The target was the polymerase nucleotidyl transferase domain-containing protein from Bacteria, and the binder was a minibinder of 75 residues.

Target sequence: MKTSLKTKEKTALAEFVSKVKRSLGKDLVSLHLFGSKARSASQKGSDVDVLVVVSRFSADIKNAVIDIAFDVNLKFDVYISPRVVPARIFSARVWRITPFVQNIRRESIPL
Starting design: MKKELRERAERFYERVLESMEENAKAIKPIKKFLKENLSDEDYDEFAFYFLGSGPDPTFLKKVEELLKKLKEEEQ

Predicted structure:
């Protein structure tokens, strides 16, 4: 893995990914590491930014992801910061030209 | 034991506050572009993802509840 993740962050991320997959089931489309940890340019205290792409967005889906991140963050003393988005945002032409989507496509790492 | 959990919760609380501020700053330079290129409804949806997907106020509430519980258990 070509990231700047510390050992405990790698372990925590693996548990987060496993629990999110189990919790969301078929609602989960994909998981991606992005941001400074994906660029290998992390700063002290940087979050582990994770994009959680879902087939449908709802408050219960978002809250389930947040609850998992909260527990994992405390268990491993790390700062996973999930972002839950519906898959359709990446297929819309207007959104694909935004800096947000372009940066995700350039630098994100599939989990 | 309980002291370490409390210290982690305190650091997490501070990190969440910092992350909320960082997210707000990250939106700022692209806000004008998005408002000019999206309908009001699409813009509101994008803003929702940045705010809703980043450090959510629910993290603060969950950490505050944990800290309250730990202080009561230490007394």

Nothing here was measured: the structures are predictions, and each effect reported rests on how a structure prediction model scored the interface.

The first round made two mutations in helix 1 of the binder, F12D and I30F. The variant ranked far worse, so the starting design remained the working design. F12 had packed against the target's F70, N73, L74 and Y79, while I30 had no steady contact. The variant's pose was not predicted with confidence, so its contacts cannot be read. A likely reason is that D12 put a charge where an aromatic ring had sat among largely hydrophobic residues, though I30F was not tested separately.

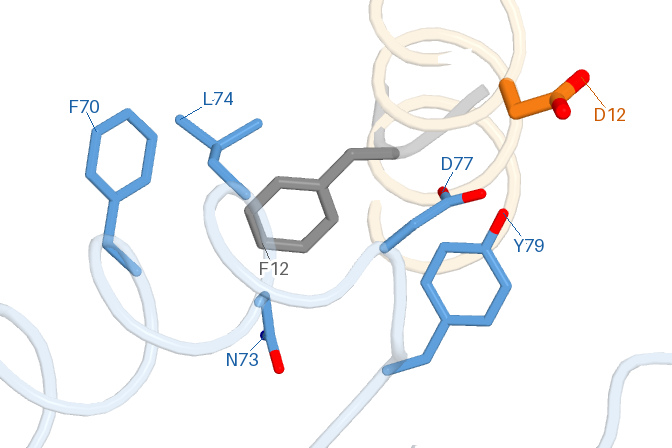
F12D, laid onto the earlier design's pose, with the old side chain in gray, the new one in orange and the target's F70, N73, L74, D77 and Y79 in blue. In every panel, a dashed line is a polar contact in that particular model; the text goes by what most predictions agree on, which may be fewer bonds.

The next round combined F48K in helix 2 with K62R in helix 3. The pair ranked about the same and was not carried forward. F48 had packed on the target's F57, a contact K48 did not keep. R62 held both the salt bridge with the target's D67 and the packing on F70, as might be expected when one positive side chain replaces another.

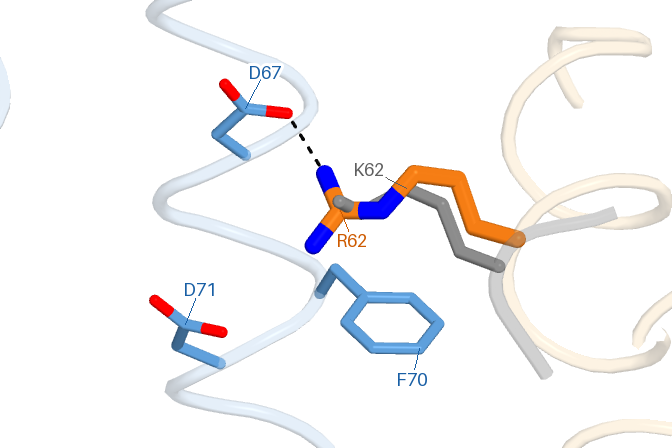
K62R, with the target's D67, F70 and D71.

R11Q in helix 1 and G52A in the loop before helix 3 came next. Together they ranked worse, and the working design did not change. R11 had formed a salt bridge with the target's D77; G52 had come only marginally near K62. Neither new residue was placed confidently. Glutamine is uncharged and cannot form that salt bridge, which probably contributed, although the two mutations were not separated.

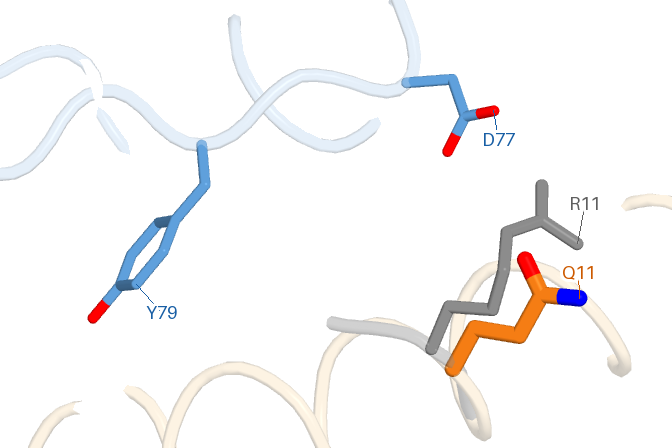
R11Q, with the target's D77 and Y79.

R8F and R11Y then replaced two arginines of helix 1. This variant ranked far worse and was dropped. R8's side chain had hydrogen-bonded to the target's backbone at L74 and K75 and packed on D77, with which R11 formed its salt bridge. No reliable pose was available for the replacements. The loss of two positive charges beside an acidic residue is the plainest explanation.

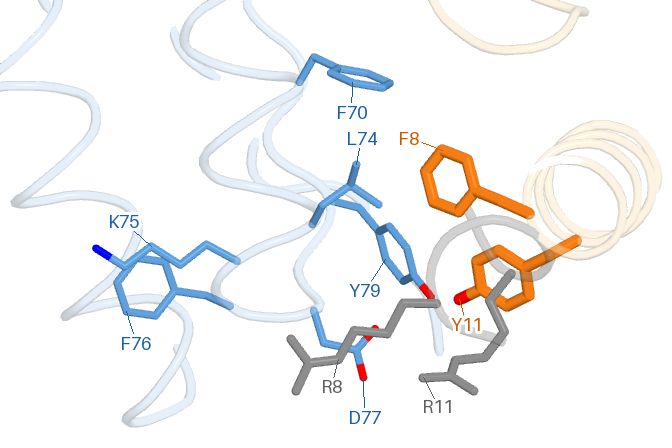
R8F and R11Y, laid onto the earlier design's pose, with the target's F70, L74, K75, F76, D77 and Y79.

In the following round, F12L in helix 1 was paired with F50P in the loop after helix 2. The pair ranked better and became the new working design. L12 still packed on the target's N73, L74 and Y79 but gave up F70, while P50 lost the earlier contact with F100. Elsewhere L5 reached L74, V16 reached Y79 and L51 reached W95, whereas Y49 lost a hydrogen bond to R88. Leucine may suit this patch because it is smaller than phenylalanine yet still hydrophobic, but the gain belongs to the pair.

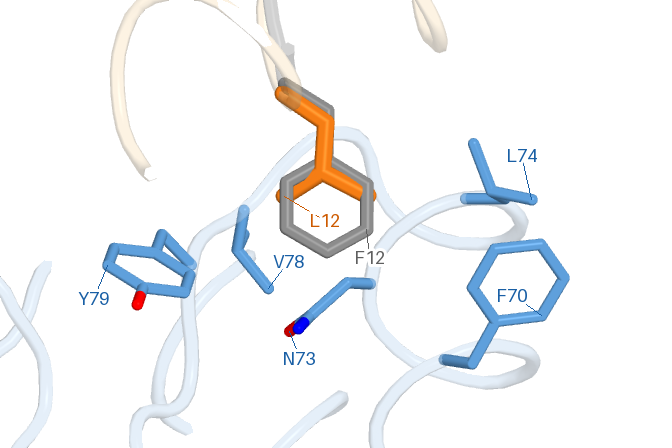
F12L, with the target's F70, N73, L74, V78 and Y79.

L5N in helix 1 and Y49T in the loop after helix 2 were tried on that design. The result ranked lower, and neither was kept. L5 had packed on the target's L74, and N5 made no steady contact. Y49 had packed on F57, P86 and I89, whereas T49 touched only W95. Both replacements were smaller or more polar than the originals, which may explain the loss without showing which one mattered more.

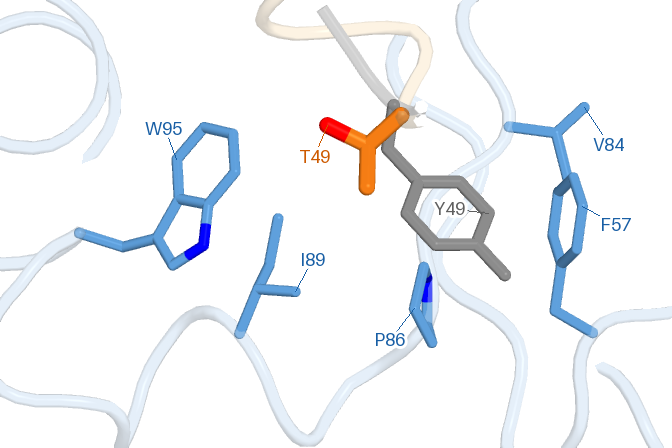
Y49T, with the target's F57, V84, P86, I89 and W95.

V16I in helix 1 was next joined by L51P in the loop after helix 2. The variant ranked about level with the working design, which stayed in place. I16 packed on the target's Y79 just as V16 had. P51 kept W95 and F100 but lost V85 and the hydrogen bond that L51's own backbone had made to R83. The retained packing may have been enough to offset that loss.

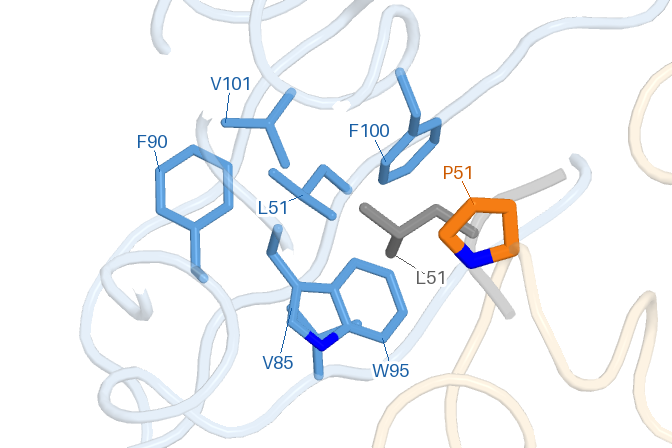
L51P, with the target's L51, V85, F90, W95, F100 and V101.

Another round changed L12H in helix 1 and L66R in helix 3. The variant ranked far worse and was set aside. H12 still packed on the target's N73 and Y79 and gained a hydrogen bond to D77, but lost L74. R66 kept F70 and formed a salt bridge with D71, also at the cost of L74. New polar contacts apparently did not make up for the lost hydrophobic packing, though the share of each mutation is unknown.

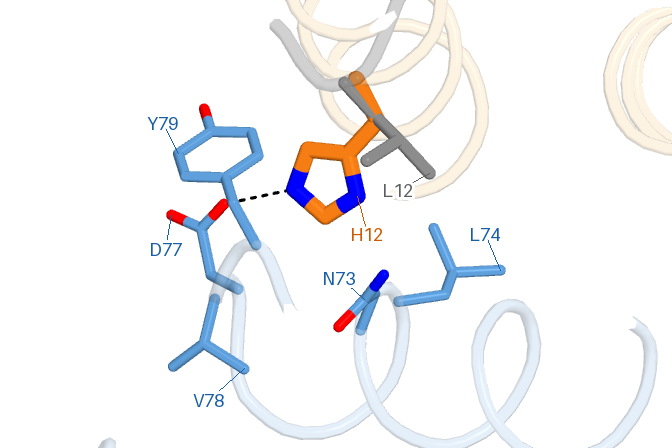
L12H, with the target's N73, L74, D77, V78 and Y79.

D42A in helix 2 was then combined with T58Y in helix 3. There was no real change in rank, and the working design was retained. Position 42 had no steady contact before or after. T58 had packed on the target's I66; Y58 added N63 and D67, with a hydrogen bond to D67. The contacts do not explain why these additions brought no predicted benefit.

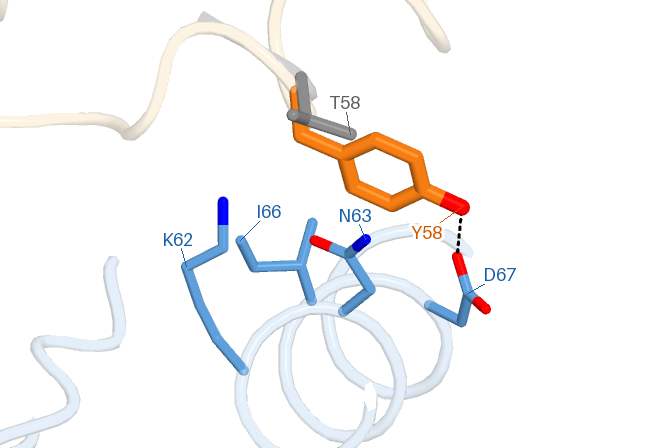
T58Y, with the target's K62, N63, I66 and D67.

T58Y returned in the next round, this time beside F46Y in helix 2. Again the variant ranked about the same and was not adopted. Y46 packed on the target's I89, A92, V94 and W95 exactly as F46 had, and Y58 made the same added contacts as before. Keeping an aromatic ring at position 46 probably preserved its packing.

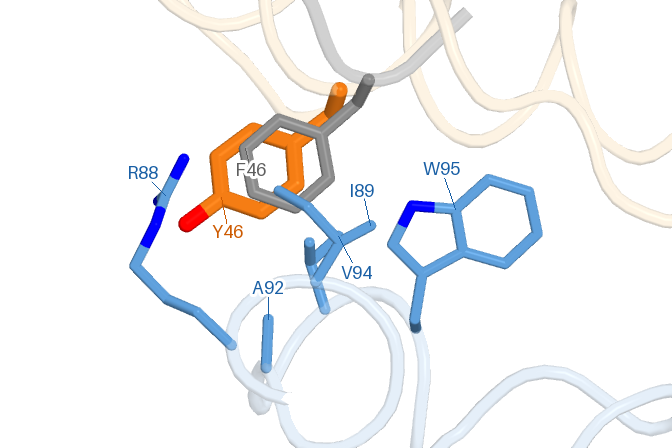
F46Y, with the target's R88, I89, A92, V94 and W95.

I30L in helix 1 and G54D in the loop before helix 3 followed. The variant ranked far worse and was rejected. L30 kept its packing on the target's W95 and added T98. D54 gained a salt bridge with R83 and a hydrogen bond to S81, but also sat near D47 and D49. Repulsion between these like charges may have outweighed the new bonds, although the pair was not separated.

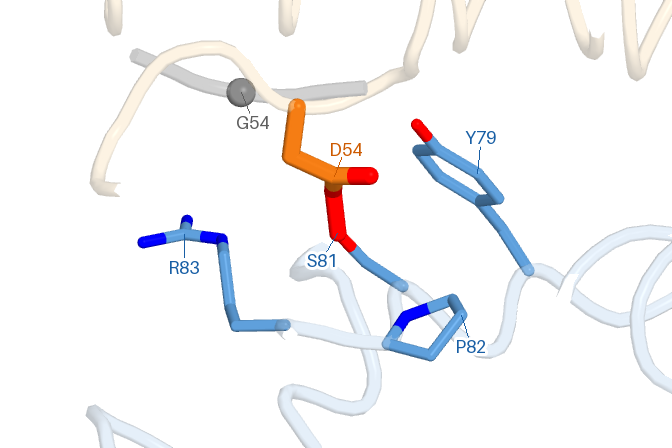
G54D, with the target's Y79, S81, P82 and R83.

D56V, in the loop before helix 3, was tried with V63Q, within that helix. The pair ranked worse and did not advance. D56 had packed on the target's K62 and I66 and formed a salt bridge with K62; V56 had only a faint contact with Y79. Q63 still packed on F70. The uncharged V56 could not replace the salt bridge, a plausible but unisolated cause.

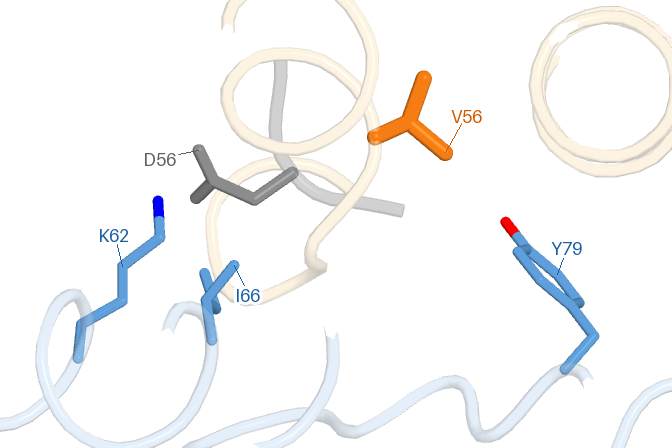
D56V, with the target's K62, I66 and Y79.

R8P in helix 1 and E45V in helix 2 were introduced together. The variant ranked lower, leaving the working design as it was. P8 lost R8's hydrogen bonds to the target's backbone at L74 and K75 and nearly all its packing. V45 lost the salt bridge with R88. Proline has no charged side chain and tends to disrupt helices, so R8P may have been costly, but E45V could also have contributed.

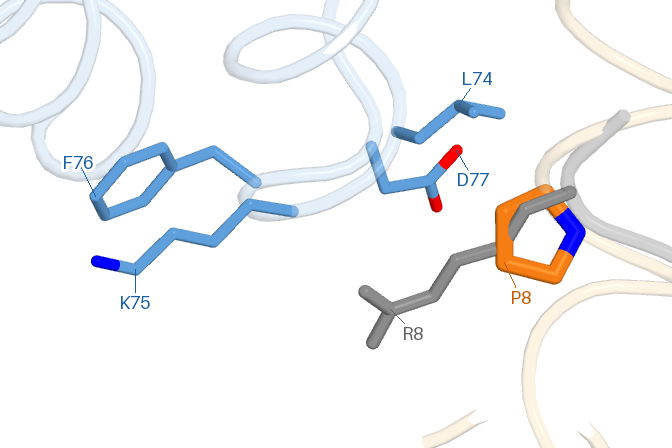
R8P, with the target's L74, K75, F76 and D77.

D56Y and T58Q, on either side of the start of helix 3, made up the next variant. It ranked about the same and was not carried forward. Y56 gave up the salt bridge with the target's K62 but gained a hydrogen bond to R83, and Q58 kept the packing on I66. One polar contact may have compensated for the other, something V56 had been unable to offer.

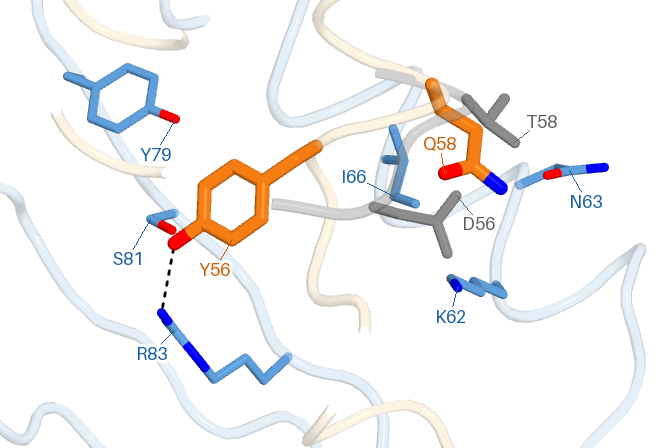
D56Y and T58Q, with the target's K62, N63, I66, Y79, S81 and R83.

A9Y in helix 1 was then paired with Y49I in the loop after helix 2. This variant ranked far worse and was discarded. A9 had only grazed the target's L74, while Y49 had packed on F57, P86 and I89. Neither replacement had a trustworthy pose. A bulky residue at position 9 may have crowded the interface, and losing the ring at 49 may also have hurt; the pair cannot distinguish them.

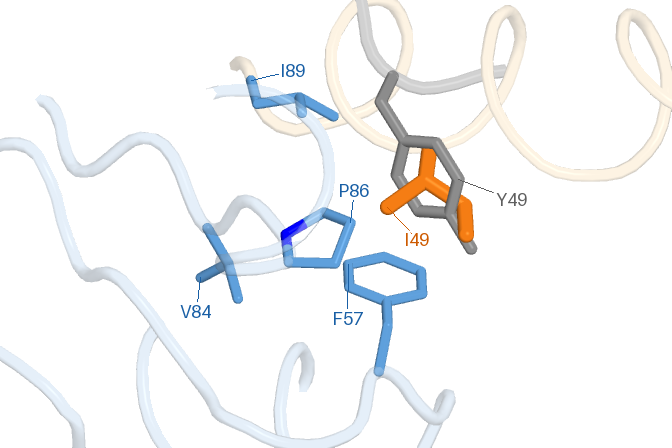
Y49I, with the target's F57, V84, P86 and I89.

L38V, in the loop before helix 2, accompanied E45Y within that helix. The variant ranked roughly level, so the working design stood. V38 kept the packing on the target's V94. Y45 lost the salt bridge with R88 but packed on I89, and this hydrophobic contact may have made up for the lost charge pairing.

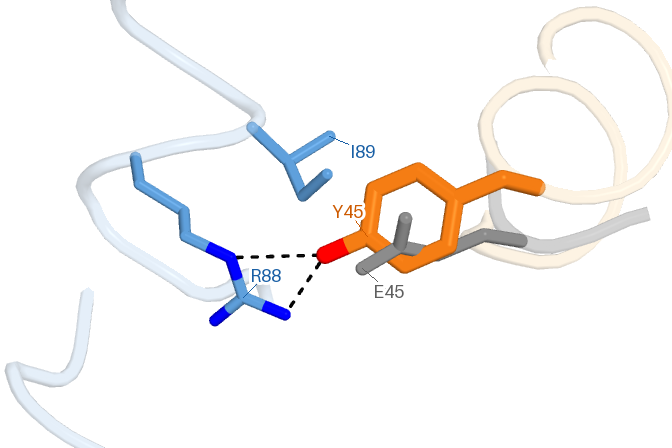
E45Y, with the target's R88 and I89.

L51P came back in a round with F59M in helix 3. The variant ranked better and became the working design. P51 again kept the target's W95 and F100 while losing V85 and the backbone hydrogen bond to R83. M59 kept I66, A69 and F70 but lost Y79. Since L51P had brought no gain beside V16I, F59M is the likelier source, perhaps because methionine is hydrophobic but more flexible; it was never tested alone.

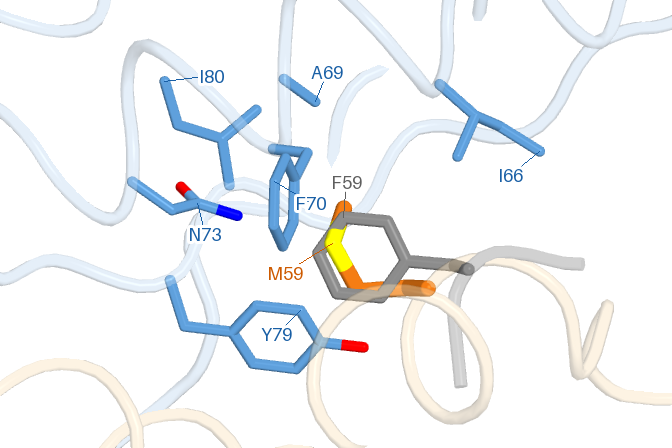
F59M, with the target's I66, A69, F70, N73, Y79 and I80.

Y13L in helix 1 and F48K in helix 2 were tried on this new design. The pair ranked about the same and was not kept. Neither position had a steady contact with the target before or after, which fits the absence of a clear effect.

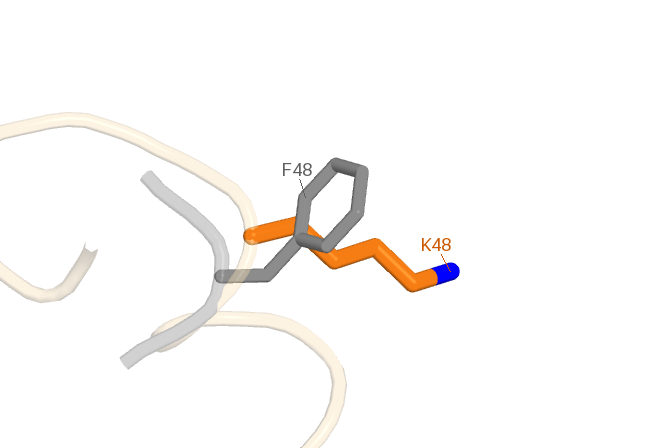
F48K, with no target residue close enough to be drawn.

The best design was therefore the one carrying F12L, F50P, L51P and F59M, which ranked far better than the start.

Final design: MKKELRERAERLYERVLESMEENAKAIKPIKKFLKENLSDEDYDEFAFYPPGSGPDPTMLKKVEELLKKLKEEEQ

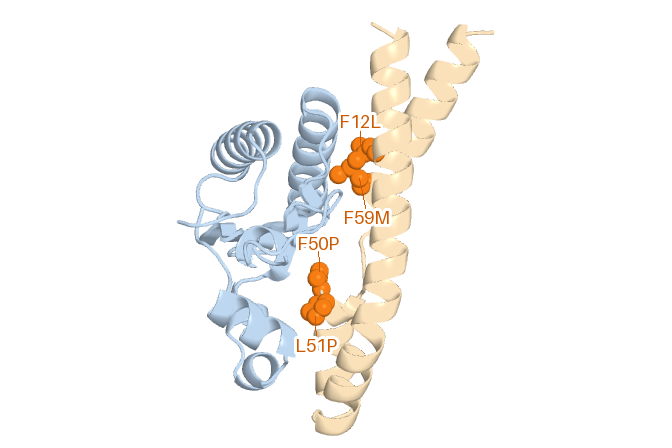
The whole final complex, with the target in pale blue, the binder in pale orange and the side chains that differ from the start as orange spheres.

The predictions favor a binder whose helix 1 offers this target both positive charge and hydrophobic packing. Arginines at 8 and 11 meet the target's D77, and R8 also bonds to the backbone at L74 and K75; every variant that replaced either ranked lower. R15 and S19 reach D47 in the model but were never tested. Between these polar contacts, position 12 favors a hydrophobic side chain against N73, L74 and Y79: aspartate and histidine both appeared in variants that ranked far worse.

On helix 3, hydrophobic residues at 59 and 66 pack against F70 and its neighbors, with methionine at 59 part of a favorable pair, while a positive side chain at 62 suits D67. Around W95 and I89, an aromatic residue at 46 serves well, and Y49 is best left alone, since threonine and isoleucine there both came with losses. Position 56 seems to need a polar partner for K62 or R83, while 48 and 58 tolerated every change tried.

The things to avoid are an acidic residue at 54, near D47 and D49, proline at 8, and polar replacements in the hydrophobic patch, even when they gain a new hydrogen bond or salt bridge. Most of these cautions come from paired mutations, so they remain expectations to be tested one change at a time.